Binder design against the NADAR domain-containing protein of Rotaria sp. Silwood1

Target: MEEDSLYFYHHNDSFGEFSNLYPSPIELDGHTWPTTEHYFQAQKFISDETHFHNVLQLPKPIEALFYSRKHQSAVRSDWAQMKDGIMLKACMAKFKQHLWLQ

Starting minibinder: MSEEEVKELAEKFVEEFKKLIKNLSPERQKTLIKIFEEAAEVAIEILKRRAEAGRLKGGLTYEEALEIVFRKIIQEFYNYAQNN

All structures here were computed, and every effect on binding was judged from a modelled interface rather than measured.

1. K34A+N84V made a much poorer predicted binder than the starting design. In helix 2, Ala34 no longer reached the target's Leu88 as lysine had. At the binder's C-terminus, Val84 kept asparagine's contact with target Phe40 and its backbone hydrogen bond to Lys83. Losing the Leu88 contact or the polar terminal side chain may have been responsible.

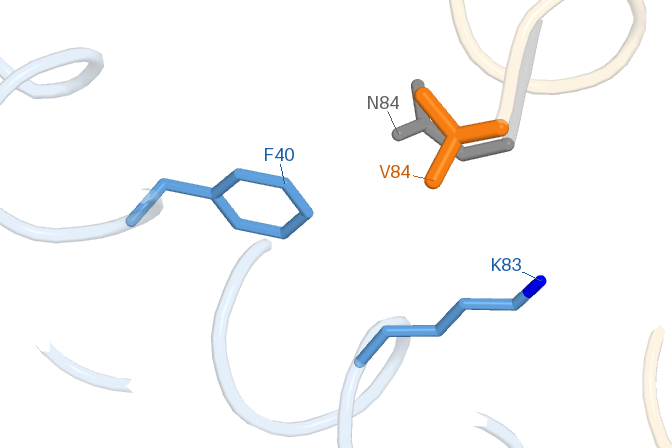
N84V beside target Phe40 and Lys83, with the old side chain gray, the new one orange and target residues blue. Only one of the repeated predictions is pictured each time, with dashes for its possible hydrogen bonds; the text follows the consensus of the predictions, so the two can differ.

2. Y80F+N84V was predicted to diminish binding sharply. Phe80, in helix 3, still lay against the target's Phe40, Asp84 and Met87, but without tyrosine's hydroxyl it lost the hydrogen bonds to Asp84 and the Lys83 backbone. Val84 only grazed target Lys83. The hydroxyl plausibly mattered, although N84V was common to both rounds so far.

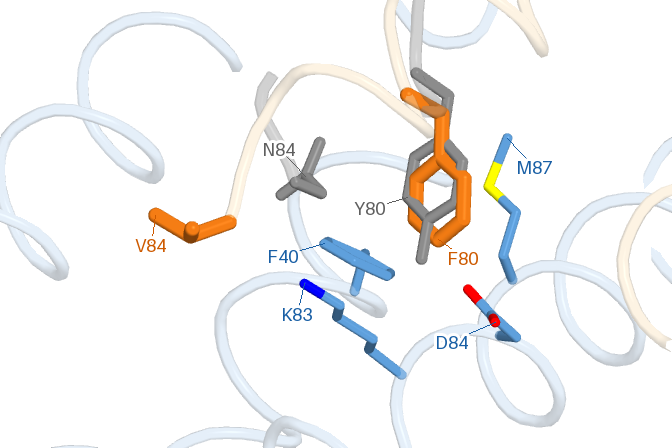
Y80F and N84V with target Phe40, Lys83, Asp84 and Met87.

3. E37S+R55K gave a better predicted binder and became the baseline. Binder position 37, in helix 2, made no lasting target contact as either residue. In the loop, Arg55 had hydrogen-bonded to the backbone of target Gln102, and Lys55 bonded to that same residue. So small a change in contacts did not explain the gain.

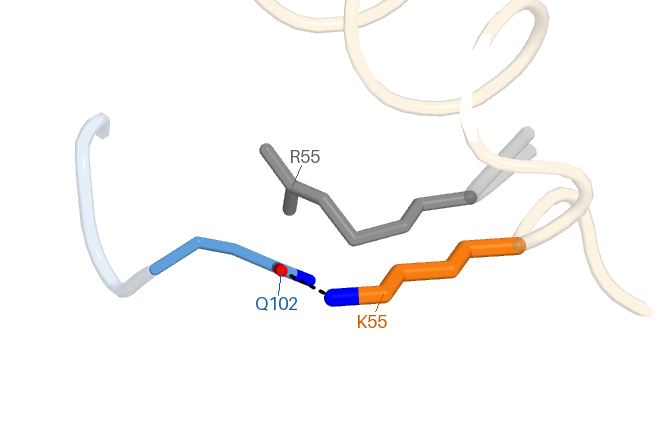
R55K next to target Gln102.

4. With Q75R+N84H, predicted binding fell far below the baseline. Binder position 75, in helix 3, stayed clear of the target, and His84 preserved the contacts with target Phe40 and Lys83. Helix 2 rearranged its contacts, with Lys34 leaving target Leu88 and Glu38 moving there from Met92. No clear cause emerged.

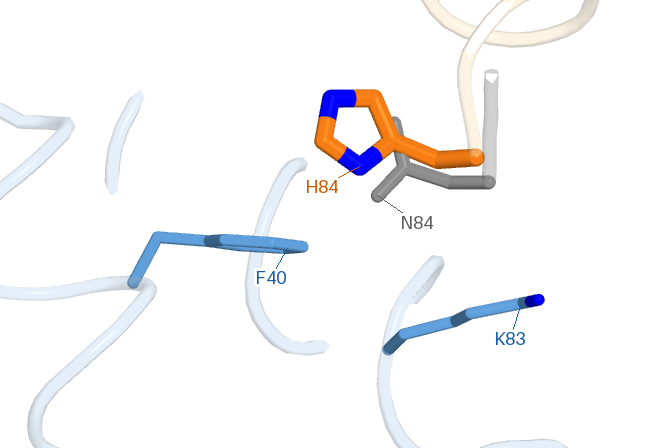
N84H with target Phe40 and Lys83.

5. K72G+E76L was a far poorer predicted binder. In helix 3, Lys72 had rested on target Phe15, which glycine scarcely reached. Glu76 had hydrogen-bonded to target Ser19 and Asn20, whereas Leu76 could only lean on Ser19, Cys91 and Phe95, and the binder shifted position. The lost polar bonds may have held it in register, and glycine also tends to destabilize helices.

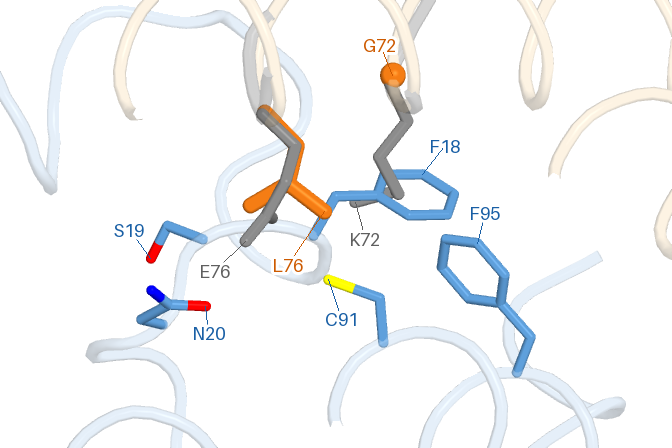
E76L and K72G near target Phe18, Ser19, Asn20, Cys91 and Phe95, with the old binder laid onto the new pose.

6. V42E+I68S was predicted to diminish binding. Glu42, in helix 2, kept valine's contact with target Phe95 and added a hydrogen bond to Trp100. Ser68, in helix 3, still touched target Phe15. Both mutations put polar groups against aromatic rings, and the new bond probably could not repay the cost of burying them.

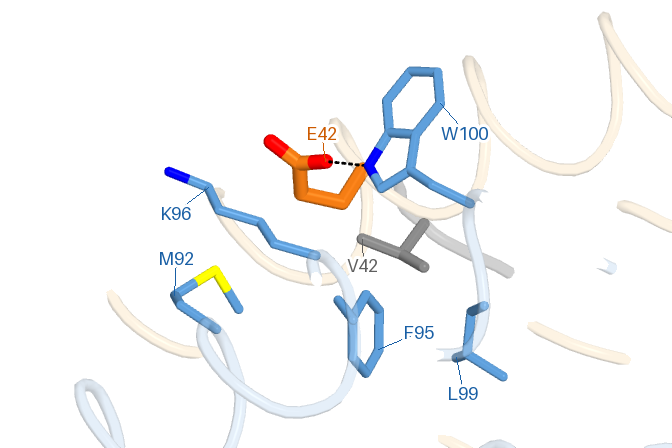
V42E among target Met92, Phe95, Lys96, Leu99 and Trp100.

7. R28I+I46M diminished predicted binding severely, and the binder could not be placed reliably. In the baseline's helix 2, Arg28 formed a salt bridge with target Asp84, despite lying near the positive Lys83, while Ile46 fitted against target Phe18 and Leu99. Isoleucine could not supply that charge, and flexible methionine may have fitted the hydrophobic site less well.

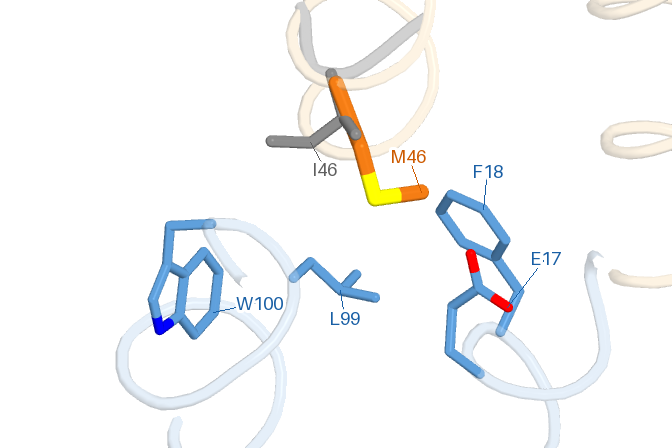
I46M near target Glu17, Phe18, Leu99 and Trp100, with the variant laid onto the earlier design's pose.

8. E38F+V69M left predicted binding about level, and the baseline was kept. Phe38 added target Phe95 to the Met92 contact that glutamate had made, and Met69, in helix 3, touched target Phe15 and Phe18 as valine had. Meanwhile, binder Glu76 lost a hydrogen bond to target Asn20. The larger hydrophobic side chains seemed to be accommodated without net benefit.

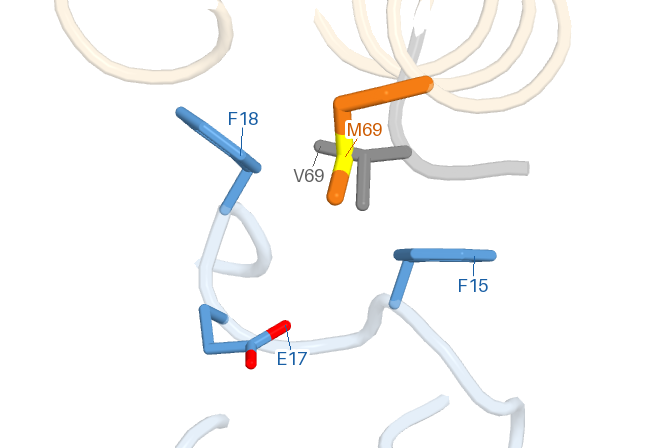
V69M against target Phe15, Glu17 and Phe18.

9. R50M+Y80W produced a much poorer predicted binder. Met50, in helix 2, gave up arginine's salt bridge with target Glu17 and found no other partner. Trp80 covered target Phe40, Lys83, Asp84 and Met87 but lacked tyrosine's hydrogen bonds. A larger ring apparently could not make up for the polar interactions lost at the two sites.

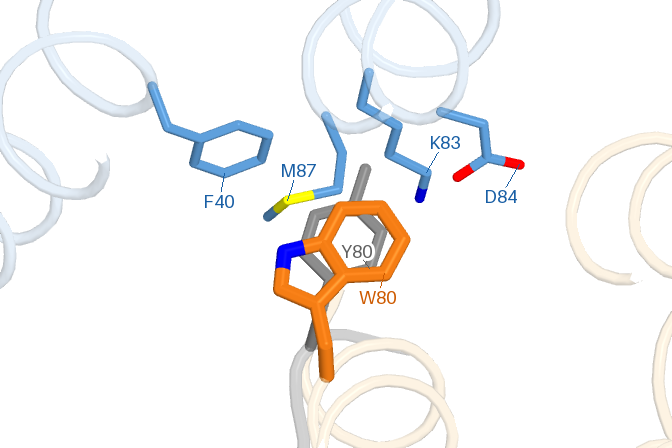
Y80W with target Phe40, Lys83, Asp84 and Met87.

10. R28Y+Y80L was predicted to diminish binding greatly, leaving the binder's position uncertain. Tyr28 lacked the charge for arginine's salt bridge with target Asp84, and Leu80 lacked the hydroxyl that had bonded to the same aspartate. Removing both of its polar partners was a likely cause.

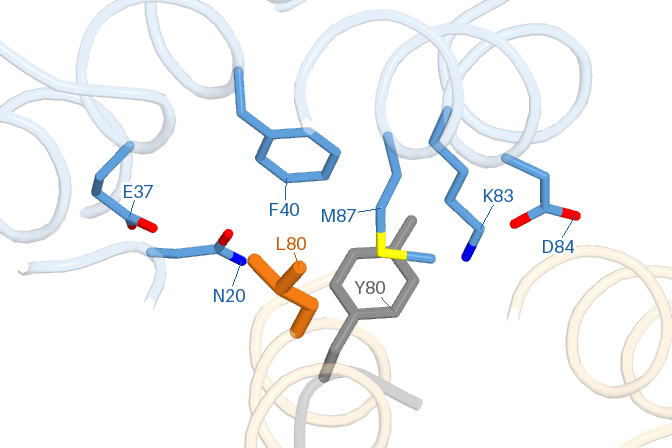
Y80L near target Asn20, Glu37, Phe40, Lys83, Asp84 and Met87.

11. The variant carrying E76D+N84D was a poorer predicted binder. The shorter Asp76 kept hydrogen bonds to target Ser19 and the Asn20 backbone but lost the other bond to Asn20. The binder's new Asp84 gained a salt bridge with target Lys83 while losing the backbone bond to it and the Phe40 contact. The charge pair may have been worth less than the fit it replaced.

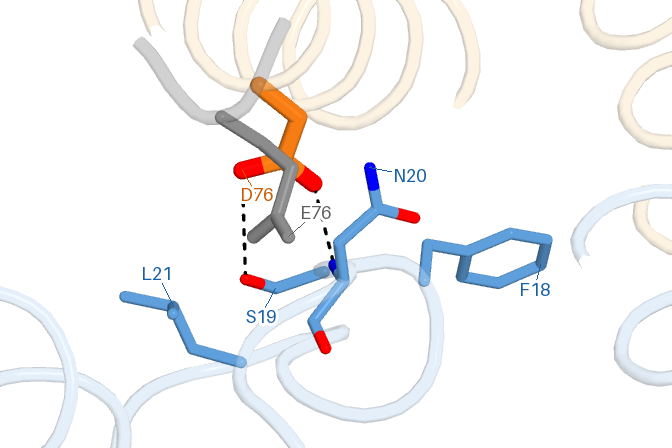
E76D beside target Phe18, Ser19, Asn20 and Leu21.

12. For R28Y+Y80I, predicted binding dropped steeply, and no dependable arrangement of the complex emerged. As in round 10, the binder lost the side chains that had formed a salt bridge and a hydrogen bond with target Asp84. Isoleucine, like leucine, offered neither a ring for target Phe40 nor a hydroxyl, though the shared R28Y prevented blaming position 80 alone.

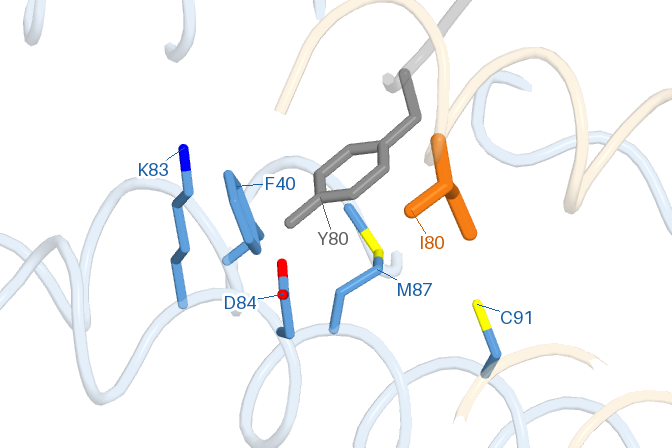
Y80I near target Phe40, Lys83, Asp84, Met87 and Cys91.

13. A39L+K57P was predicted to boost binding, and both mutations were carried forward. In helix 2, Ala39 had touched only target Phe95, while leucine reached Leu88, Cys91, Met92 and Phe95, apparently filling spare room on a hydrophobic surface. In the loop, Lys57 had merely brushed target Ser14, whereas Pro57 settled against Phe15 and may have stiffened the chain. Either could have supplied the gain.

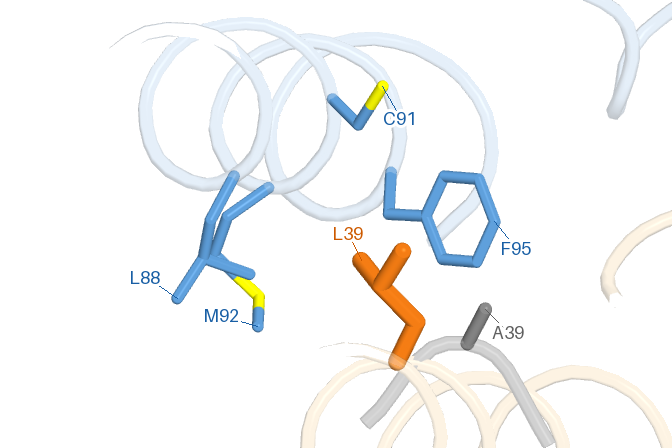
A39L among target Leu88, Cys91, Met92 and Phe95.

14. E38I+N84Y was a far poorer predicted binder than the new baseline. Ile38 touched target Met92 where glutamate had touched Leu88, and the neighboring binder Leu39 also left Leu88. Tyr84 kept the backbone bond to target Lys83 but exchanged Phe40 for Leu65. The bulky terminal residue may have fitted badly, since every replacement of Asn84 had accompanied a decline.

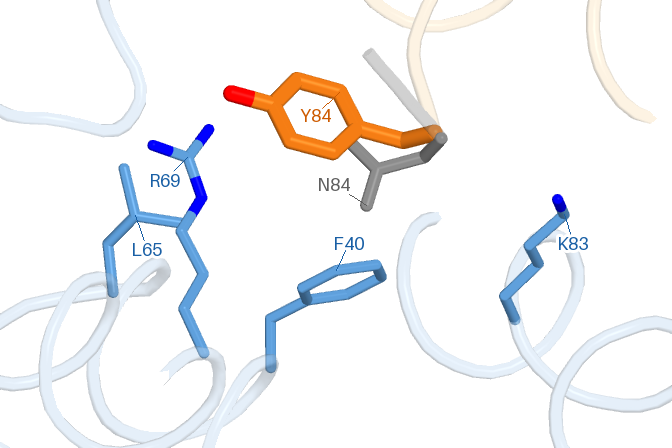
N84Y with target Phe40, Leu65, Arg69 and Lys83.

15. T31Q+E38N boosted predicted binding and became the baseline. In helix 2, Gln31 lay against target Asp84 as threonine had. Asn38 touched both Leu88 and Met92 of the target, where glutamate had touched only Leu88, and binder Lys34 regained Leu88 as Leu39 lost it. A neutral amide may have suited the edge of this hydrophobic patch better than a charge, but neither mutation was tried alone.

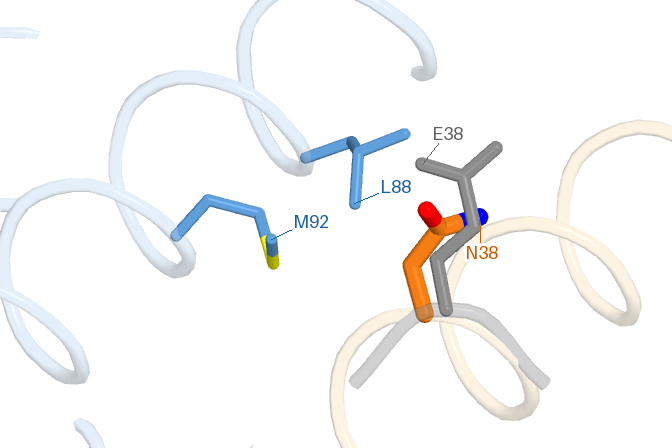
E38N against target Leu88 and Met92.

16. I46M+Y80E was predicted to diminish binding drastically, with no trustworthy placement of the binder. In the baseline, Ile46 nestled among target Phe18, Phe95, Leu99 and Trp100, a site methionine may have filled poorly. Glu80 replaced tyrosine's ring and hydroxyl with a negative charge, which target Asp84 would be expected to repel.

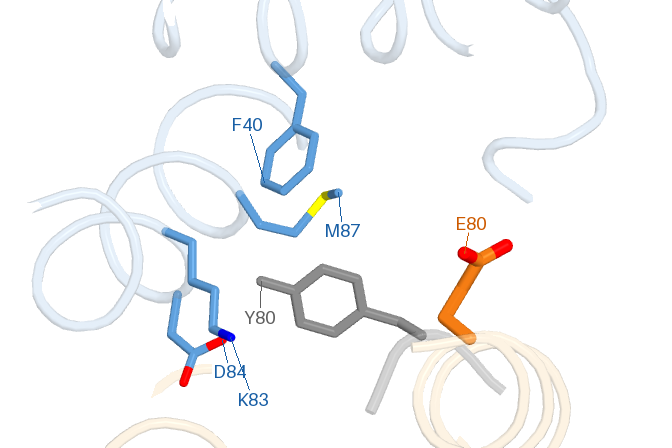
Y80E near target Phe40, Lys83, Asp84 and Met87, with the variant laid onto the earlier design's pose.

17. V42A+L56H yielded a much poorer predicted binder that sat differently on the target. Val42 had touched target Met92, Phe95 and Trp100, but alanine reached only Met92. In the loop, His56 lost leucine's contact with target Phe15. Thinner hydrophobic cover at both sites probably let the binder slip.

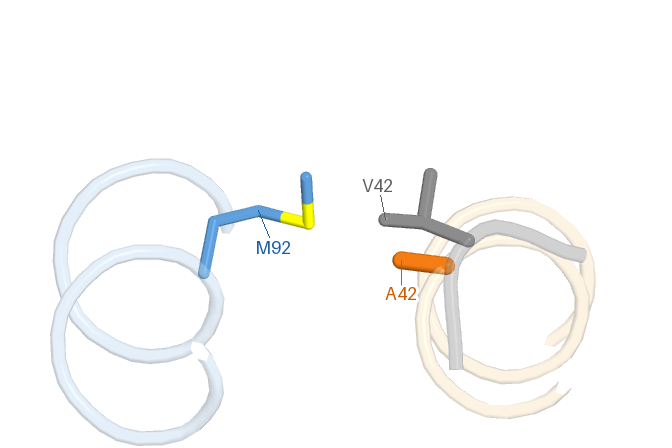
V42A beside target Met92, with the old binder laid onto the new pose.

18. Q31T+K55Y diminished predicted binding by a wide margin. The restored Thr31 still touched target Asp84, while Tyr55 lost the faint contact lysine had with target Gln102. Binder Asn38 also left target Leu88, and Arg50 left Gln102. These modest changes did not account for so large a drop.

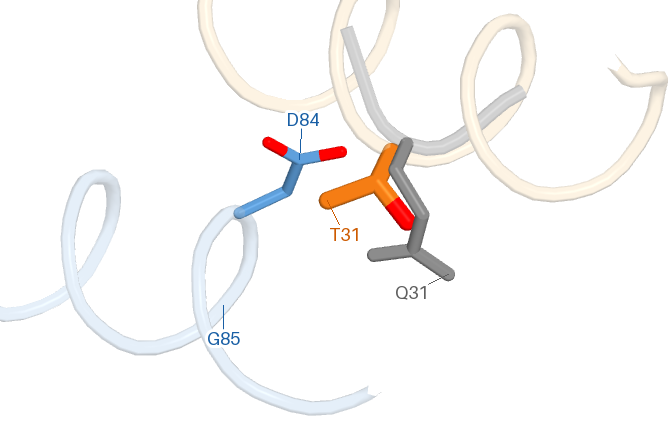
Q31T near target Asp84 and Gly85.

The best design came from round 15 and carried T31Q, E37S, E38N, A39L, R55K and K57P. It was a far better predicted binder than the start, with a confidently modelled interface.

Final minibinder: MSEEEVKELAEKFVEEFKKLIKNLSPERQKQLIKIFSNLAEVAIEILKRRAEAGKLPGGLTYEEALEIVFRKIIQEFYNYAQNN

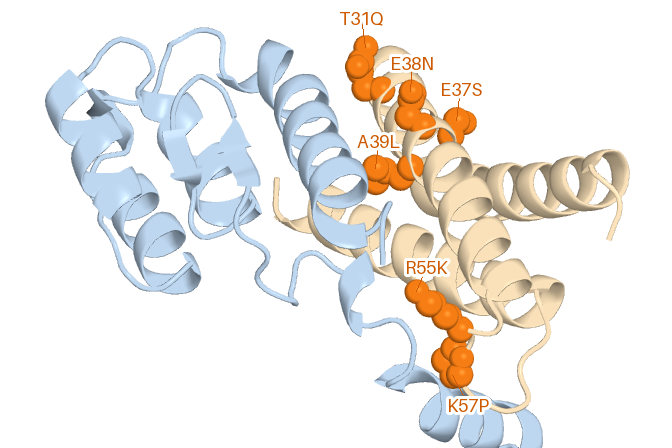
The whole final complex, with the target pale blue, the binder pale orange and side chains that differ from the start as orange spheres.

Because mutations came in pairs, preferences at single positions remained inferences. The predictions favored a hydrophobic center, with binder Leu39, Val42 and Ile46 covering the target surface around Met92, Phe95, Leu99 and Trp100. Binder Leu47, Leu56, Pro57, Ile68 and Val69 gathered around target Phe15, with Leu47 and Val69 also meeting Phe18.

Around this center, the predictions favored specific polar partners: binder Arg28 for target Asp84, Arg50 for Glu17, Lys72 for Asn12 and Ser14, and Glu76 for Ser19 and Asn20. Binder Tyr80 offered both a ring for target Phe40 and Met87 and a hydroxyl for Asp84 and the Lys83 backbone, with Asn84 close by. Neutral amides at binder positions 31 and 38 and lysine at 55 completed the preferred rim.

The predictions argued against replacing the binder's Tyr80 or Asn84, removing its salt bridges, putting methionine at 46, or placing smaller or polar residues at 42, 56 and 68, where the target called for hydrophobic cover.